# Fitting a minibinder to a methyltransferase surface

The binder covered a patch on a type 11 methyltransferase from Nitrososphaerota, where an exposed helix lay beside several strands and loops. Hydrophobic side chains lined this surface, with charged ones around them. The binder, 71 residues long, met it mainly through its second and third helices.

Target sequence, possibly a single domain: MPALDYWDQYAKDHLTQYNGEMSKFIRDLVVSLRVQSVLEIGCSAGNDLKLFPDEMNVNGIDTSDMAITLAKENLPKFSFKTGNITSIPFGSDSIDLVFTRNLFNYVDVQDIKKAIDELFRVSKKYIFNIELFSENEETINDNPDMHYRNMKKHWLDHRVKIISNVDMHEEIDPKKSRFTLLRKM

Starting design: MSEEEEDDEEEEELLEQIEDVAEEAAKSEDSEEAAELAESFMETLEEIKDSSPAYRKRFLRVNISVFEDML

Structure prediction before any mutation:
């Protein structure tokens, strides 16, 4: 996992430079699923959440206090907390849909199981992950802080139904991250 | 066949597929939930009508999988 000052700088750099097609897709998907509450883990300054309806219960957590401050300033109608994926400050079965985007690519291998357990615990119905994919989860560009992820494989031990496990189209996500959508059973 | 014609043909096939699977889901034990999802899906589909063909097709494929999950 990169140091906290990396995430602080990331949040500042991406306040206005973010993928609008991805934000739109996430919003359209979540609305079509008829959920009333949503939580993003690793929300940074909140760009993935910008387009959500005002009446929806929208939540985000990030390890960066600076990112959370920025998210609260940009999206004062939604709720943000500093927190970690291995100890999510929400109760069991308390959020209809929980998601991550390019977060598990930075989660250290020894923390993956606990992170998956926490996503499963907090989610009431749906979970999705959008992460750079490879079968073998090797390091990205020899960077020990970044790994490709096979999210479907990490969910096999949990009582879930995999609804979708396909790469994003390059027009929505030039990185072609793997979209994995599941339902808690 | 042009790329535009291929996109239109693929989208029409996906629209037929989701209509079929949503109808089957409406006959399931969760018929009320299926009807509510279909309503939300149709509202969102109208909102994305001006999005690119690739966007619309991706949205359709995910929702087909959501309705199939209800069977």
């Amino acid at each position: 996992m990169p140091a906290l000052d990396y995430w602080d700088q990331y949040a500042k750099d991406h306040l206005t430079q973010y993928n609008g097609e991805m934000s739109k897709f996430i919003r359209d998907l979540v609305v079509s699923l008829r959920v009333q509450s949503v939580l993003e883990i690793g929300c940074s300054a909140g760009n993935d959440l910008k387009l959500f309806p005002d009446e929806m219960n929208v939540n985000g957590i990030d390890t960066s206090d600076m990112a959370i401050t920025l998210a609260k300033e940009n999206l004062p109608k939604f709720s943000f907390k500093t927190g970690n994926i291995t100890s999510i400050p929400f109760g069991s079965d308390s959020i209809d849909l929980v998601f991550t985007r390019n977060l598990f690519n930075y989660v250290d291998v020894q923390d993956i199981k606990k992170a998956i357990d926490e996503l499963f615990r907090v989610s009431k119905k749906y979970i999705f992950n959008i992460e750079l994919f490879s079968e073998n989860e090797e390091t990205i560009n020899d960077n020990p802080d970044m790994h490709y992820r096979n999210m479907k494989k990490h969910w096999l031990d949990h009582r879930v139904k995999i609804i979708s496990n396909v790469d994003m189209h390059e027009e929505i996500d030039p990185k072609k991250s793997r979209f994995t959508l599941l339902r808690k059973m | 066949m042009s790329e535009e014609e291929e996109d239109d043909e693929e989208e029409e096939e996906l629209l037929e597929q989701i209509e079929d699977v949503a109808e089957e889901a409406a006959k399931s034990e969760d018929s009320e939930e299926a009807a509510e999802l279909a309503e939300s899906f149709m509202e969102t589909l109208e909102e994305i009508k001006d999005s690119s063909p690739a966007y619309r097709k991706r949205f359709l494929r995910v929702n087909i999988s959501v309705f199939e999950d209800m069977l």

Every structure and effect described here came from computational prediction, not measurement. Each round mutated the working design, the best so far, and was compared with it.

## 1. F59R

Binder Phe59, in helix 3, rested against Asp28 and Ser32 of the target helix. With arginine there, predicted affinity fell sharply, and no reliable pose emerged. Although arginine could in principle pair with Asp28, the site probably needed the broad, nonpolar ring.

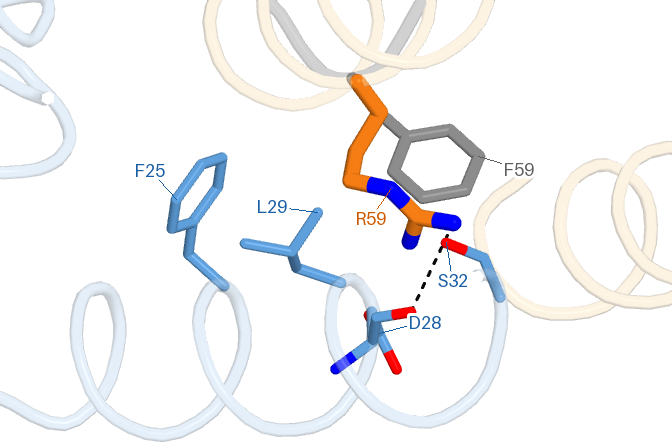
F59R beside target Phe25, Asp28, Leu29 and Ser32, with the old side chain gray, the new one orange and target residues blue. In every panel, a dashed line is a polar contact in that particular model; the text follows the consensus of the predictions, so the two can differ.

## 2. N63R+S65A

In helix 3, Asn63 grazed target Ser32, and Ser65 lay against target Ile163. The double mutant badly underperformed in silico. Arg63 packed on Ser32 and hydrogen-bonded to its backbone, Ala65 still met Ile163, and binder Arg58 reached target Val166. These contacts did not explain the loss, and neither mutation could be singled out.

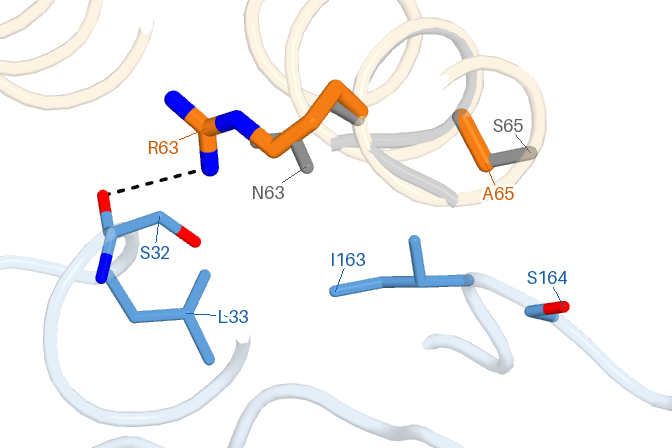
N63R+S65A with target Ser32, Leu33, Ile163 and Ser164.

## 3. Y55W+F59L

Tyr55, in helix 3, packed against target Lys24, Phe25 and Ile172, hydrogen-bonding to Asp28 and to the backbone of Lys24 and Phe25. Phe59 covered target Asp28 and Ser32. Replacing both was predicted to be very harmful, and the binder's placement became uncertain. Tryptophan is bulkier and lacks tyrosine's hydroxyl, while leucine offers no flat ring, so either could have spoiled the fit.

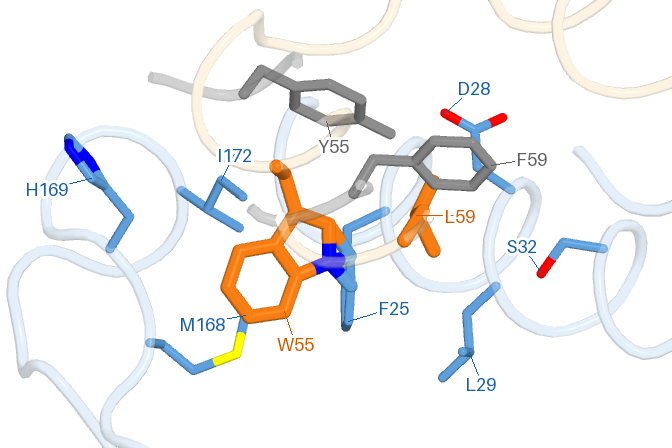
Y55W+F59L near target Phe25, Asp28, Ser32 and Ile172.

## 4. V62A

Val62, in helix 3, touched Phe179 on a target strand. Trimming it to alanine sent computed binding steeply down and left no dependable pose. The two lost methyl groups probably filled an important hydrophobic space.

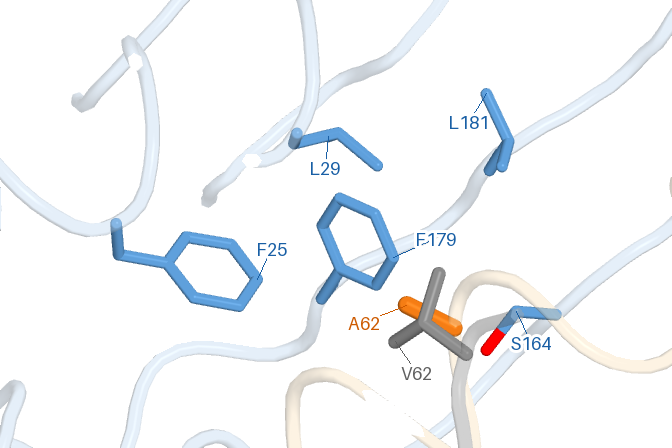
V62A facing target Phe25, Leu29, Phe179 and Leu181.

## 5. L37T+F41M

In helix 2, Leu37 packed against target Leu33, while Phe41 only brushed target Ser32. The pair was predicted to destabilize the complex greatly. Thr37 no longer met Leu33 and merely skimmed Ser32 and Arg34, although Met41 settled on Ser32. The salt bridge from binder Glu47 to target Arg27 also disappeared. Losing the leucine pairing was a plausible cause, but the mutations were not separated.

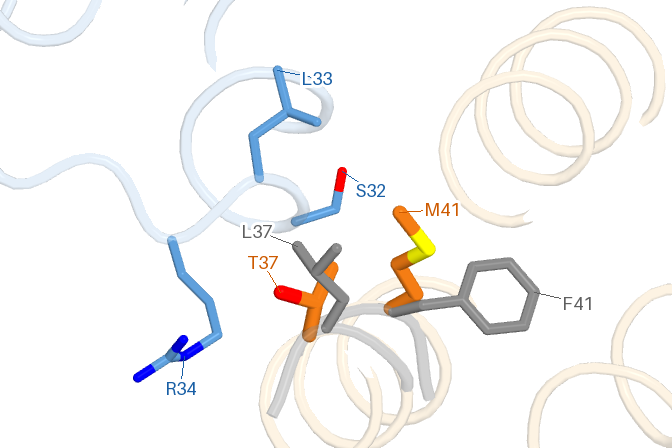
L37T+F41M alongside target Ser32, Leu33 and Arg34.

## 6. F59K

Lysine replaced the binder ring that lay over target Asp28 and Ser32. Predicted affinity again dropped far, with no trustworthy pose. Together with the arginine variant, this suggested that a flexible cation could not replace aromatic packing, even beside an acid.

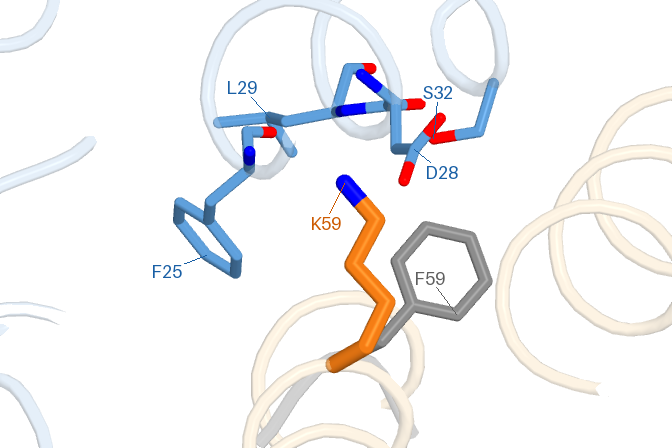
F59K, laid onto the working design's pose, near target Phe25, Asp28, Leu29 and Ser32.

## 7. L37F

Binder Leu37, the partner of target Leu33, became phenylalanine. The variant underperformed in silico by a wide margin. Phe37 touched both Leu33 and Ser32, while binder Ser40 lost its packing on Ser32. New contacts elsewhere, from binder Arg58 to target Val166 and binder Asn63 to target Ser32, had also appeared in round 5 and rescued neither design. With both a smaller and a larger residue faring poorly, leucine's shape seemed to matter.

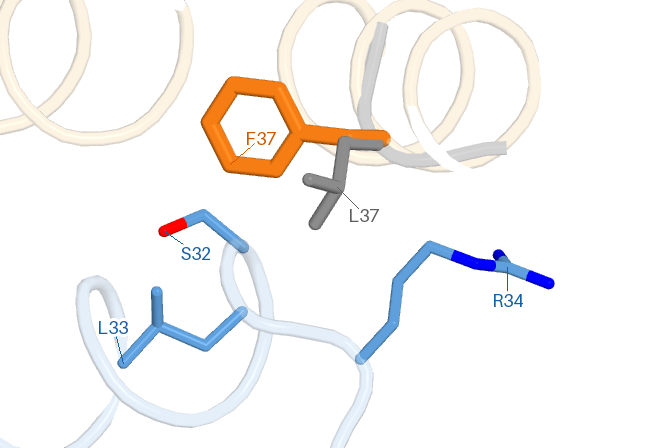
L37F next to target Ser32, Leu33 and Arg34.

## 8. E36Q+Y55D

Glu36, in helix 2, leaned on target Arg34, and Tyr55 bridged the target helix and Ile172. Computed binding went down drastically, and the model found no convincing arrangement. Aspartate removed the ring and would have brought negative charge near target Asp28, a likely penalty, though neutralizing Glu36 may have contributed.

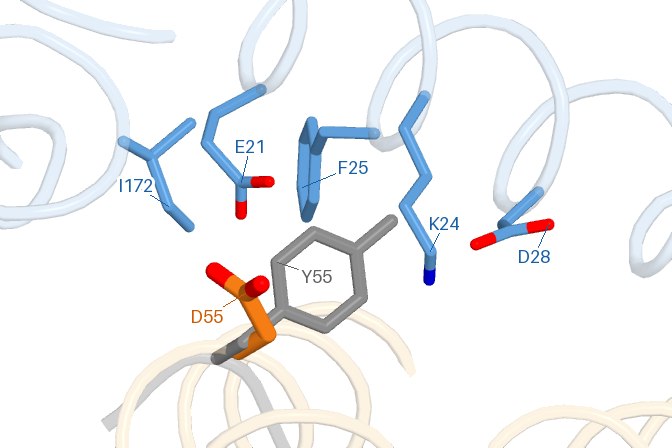
Y55D, laid onto the working design's pose, among target Glu21, Lys24, Phe25, Asp28 and Ile172.

## 9. E33M+Y55R

Glu33, in helix 2, formed a salt bridge with target Lys125, while Tyr55 supplied packing and hydrogen bonds around target Phe25. The combination was predicted to be harmful, though less severely than the earlier ones. Met33 made no lasting contact. Arg55 formed salt bridges with target Glu21 and Asp28 and still packed on Lys24 and Phe25, but it lost Ile172 and sat near Lys24's like charge. Binder Ser51 and Ser52 also lost their hydrogen bonds to target Lys24 and Glu171. The new ion pairs apparently could not repay the combined losses.

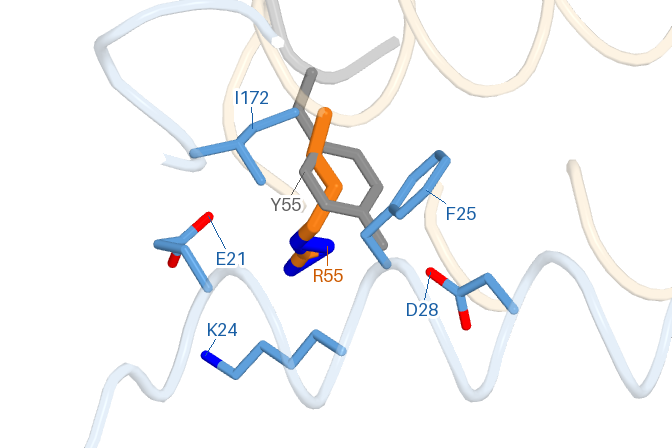
Y55R surrounded by target Glu21, Lys24, Phe25, Asp28 and Ile172.

## 10. V62I+L71I

Val62 contacted target Phe179, whereas the binder's terminal Leu71 had no steady partner. Predicted affinity rose, and this became the working design. Ile62 reached target Phe25 as well as Phe179, while Ile71 stayed out of contact. Better hydrophobic filling at position 62 was the likelier explanation, consistent with the alanine result, although that mutation was not tested alone.

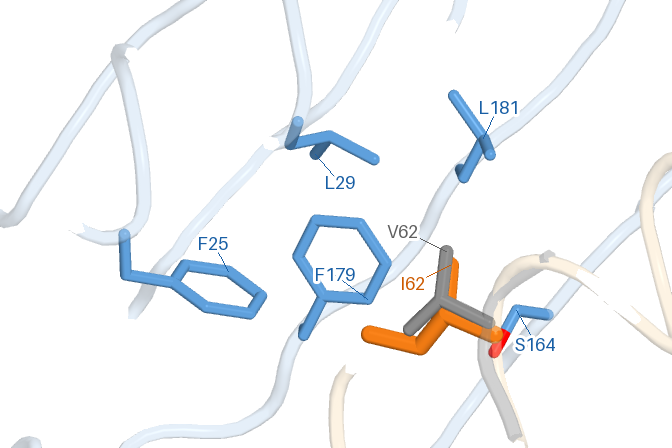
V62I facing target Phe25, Leu29, Phe179 and Leu181.

## 11. P53A

Pro53, at the start of helix 3, had no persistent contact with the target. Alanine was predicted to be harmless but brought no gain, so it was not kept. It too made no steady contact, which probably explained the indifference.

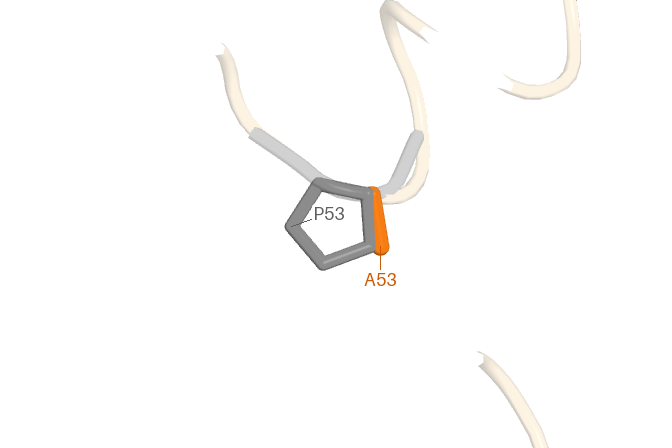
P53A, with no target residue close enough to be drawn.

## 12. E47W+S52H

Glu47, in helix 2, paired with target Arg27 despite lying near the like-charged Asp28. Ser52, in the following loop, hydrogen-bonded to target Glu171. These mutations were predicted to destabilize the complex severely, and no pose could be trusted. Bulky rings may have disrupted either polar contact, or both.

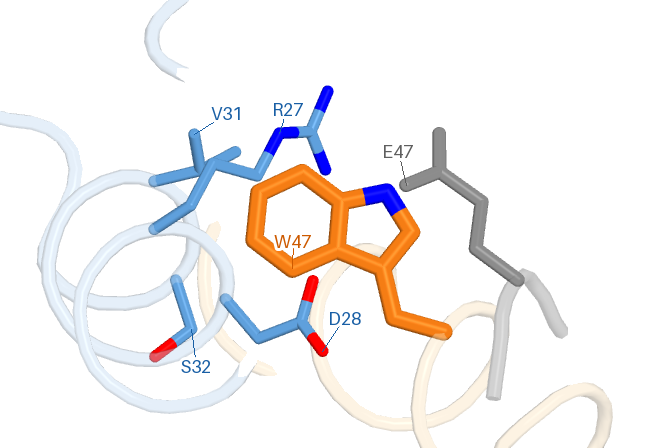
E47W, laid onto the working design's pose, near target Arg27, Asp28, Val31 and Ser32.

## 13. R58Q

Arg58, in helix 3, packed on target Phe25 and Ile172 and hydrogen-bonded to the backbone of Asp167. The glutamine variant outperformed the working design in silico and replaced it. Gln58 kept both packing partners, added target Met168, and bonded instead to the backbone of His169. A shorter, neutral side chain probably suited this partly hydrophobic niche better, while still offering a hydrogen bond.

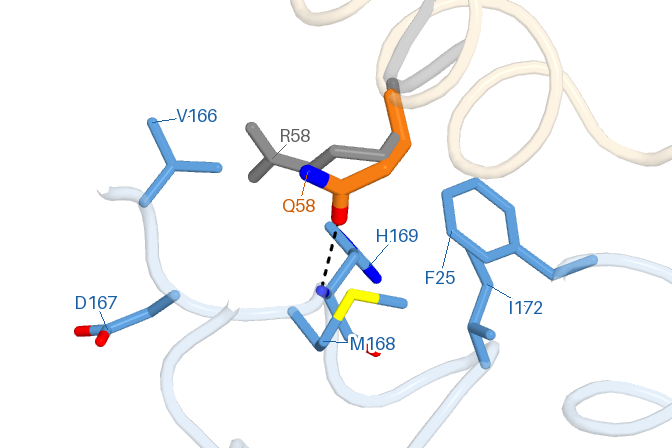
R58Q against target Phe25, Asp167, Met168, His169 and Ile172.

## 14. E36M+N63S

In the working design, Glu36 both packed on target Arg34 and formed a salt bridge with it, while Asn63 skirted target Ser32. Computed binding stayed about level, and the mutations were dropped. Met36 kept the packing without the charge, and Ser63 made no steady contact. Binder Phe41 gained target Ser32 and Leu33, and binder Ser40 bonded to Ser32's backbone, as Phe59 lost touch with Ser32. Gains and losses may have cancelled.

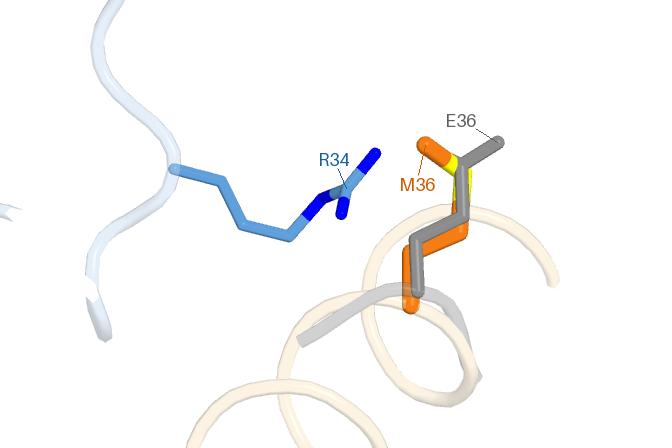
E36M beside target Arg34.

## 15. E33R+T44V

In helix 2, Glu33 paired with target Lys125, and Thr44 rested on target Asp28. The two mutations were predicted to be helpful and were carried forward. Val44, similar to threonine in shape but nonpolar, packed on target Asp28, Val31 and Ser32. Arg33 hydrogen-bonded to the backbone of target Leu33 and Arg34, despite the nearby positive charge of Lys125. The salt bridge to Arg34 passed from binder Glu36 to Glu39, with Glu36 gaining a backbone hydrogen bond there. Broader packing, the new hydrogen bonds or both could have accounted for the gain.

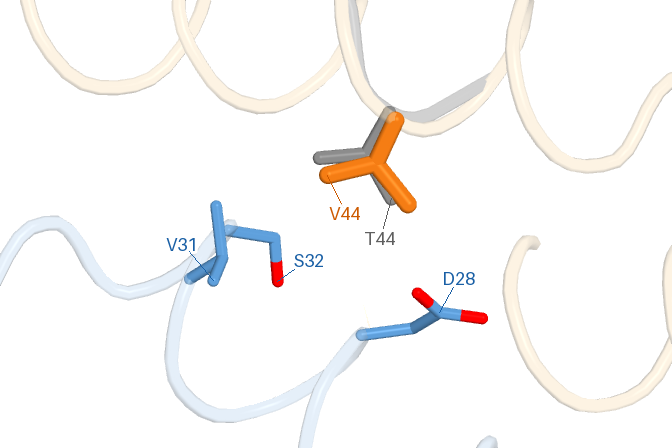
T44V with target Asp28, Val31 and Ser32.

## What the predictions favored

The best design combined E33R, T44V, R58Q, V62I and L71I. It far outperformed the starting design in silico, with a confidently modelled interface.

Final design: MSEEEEDDEEEEELLEQIEDVAEEAAKSEDSERAAELAESFMEVLEEIKDSSPAYRKQFLRINISVFEDMI

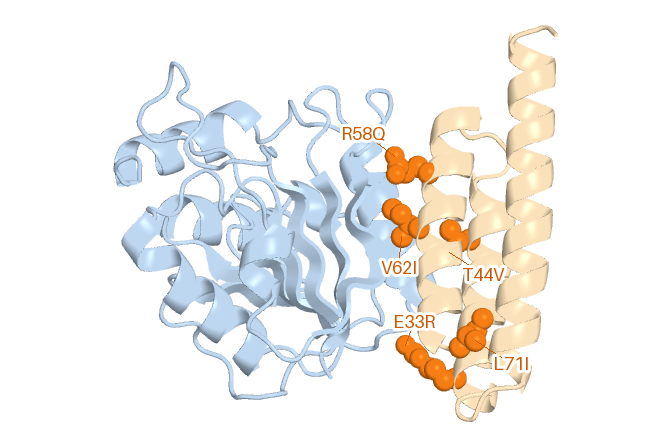
The final complex, with the target pale blue, the binder pale orange and side chains that differ from the start as orange spheres.

The predictions favored a central cluster on binder helix 3: tyrosine at 55 for packing and hydrogen bonds, neutral glutamine at 58 against the target's Met168 loop, phenylalanine at 59 over the target helix, and isoleucine at 62 between target Phe25 and Phe179. On helix 2, they favored leucine at 37 against target Leu33 and, as a pair, valine at 44 and arginine at 33.

Polar contacts framed this core. Binder Glu39 and Glu47 paired with target Arg34 and Arg27, and binder Ser51 and Ser52 bonded to target Lys24 and Glu171. Binder Asp69, never mutated, paired with target Lys161 and Arg183.

The models disfavored positive charge at 59, alanine at 62, phenylalanine at 37, and every combination that replaced Tyr55. They also disfavored bulky rings at 47 and 52 together, and arginine at 63 with alanine at 65. Overall, predicted affinity benefited when the two aromatic anchors were kept and the fit around them was refined.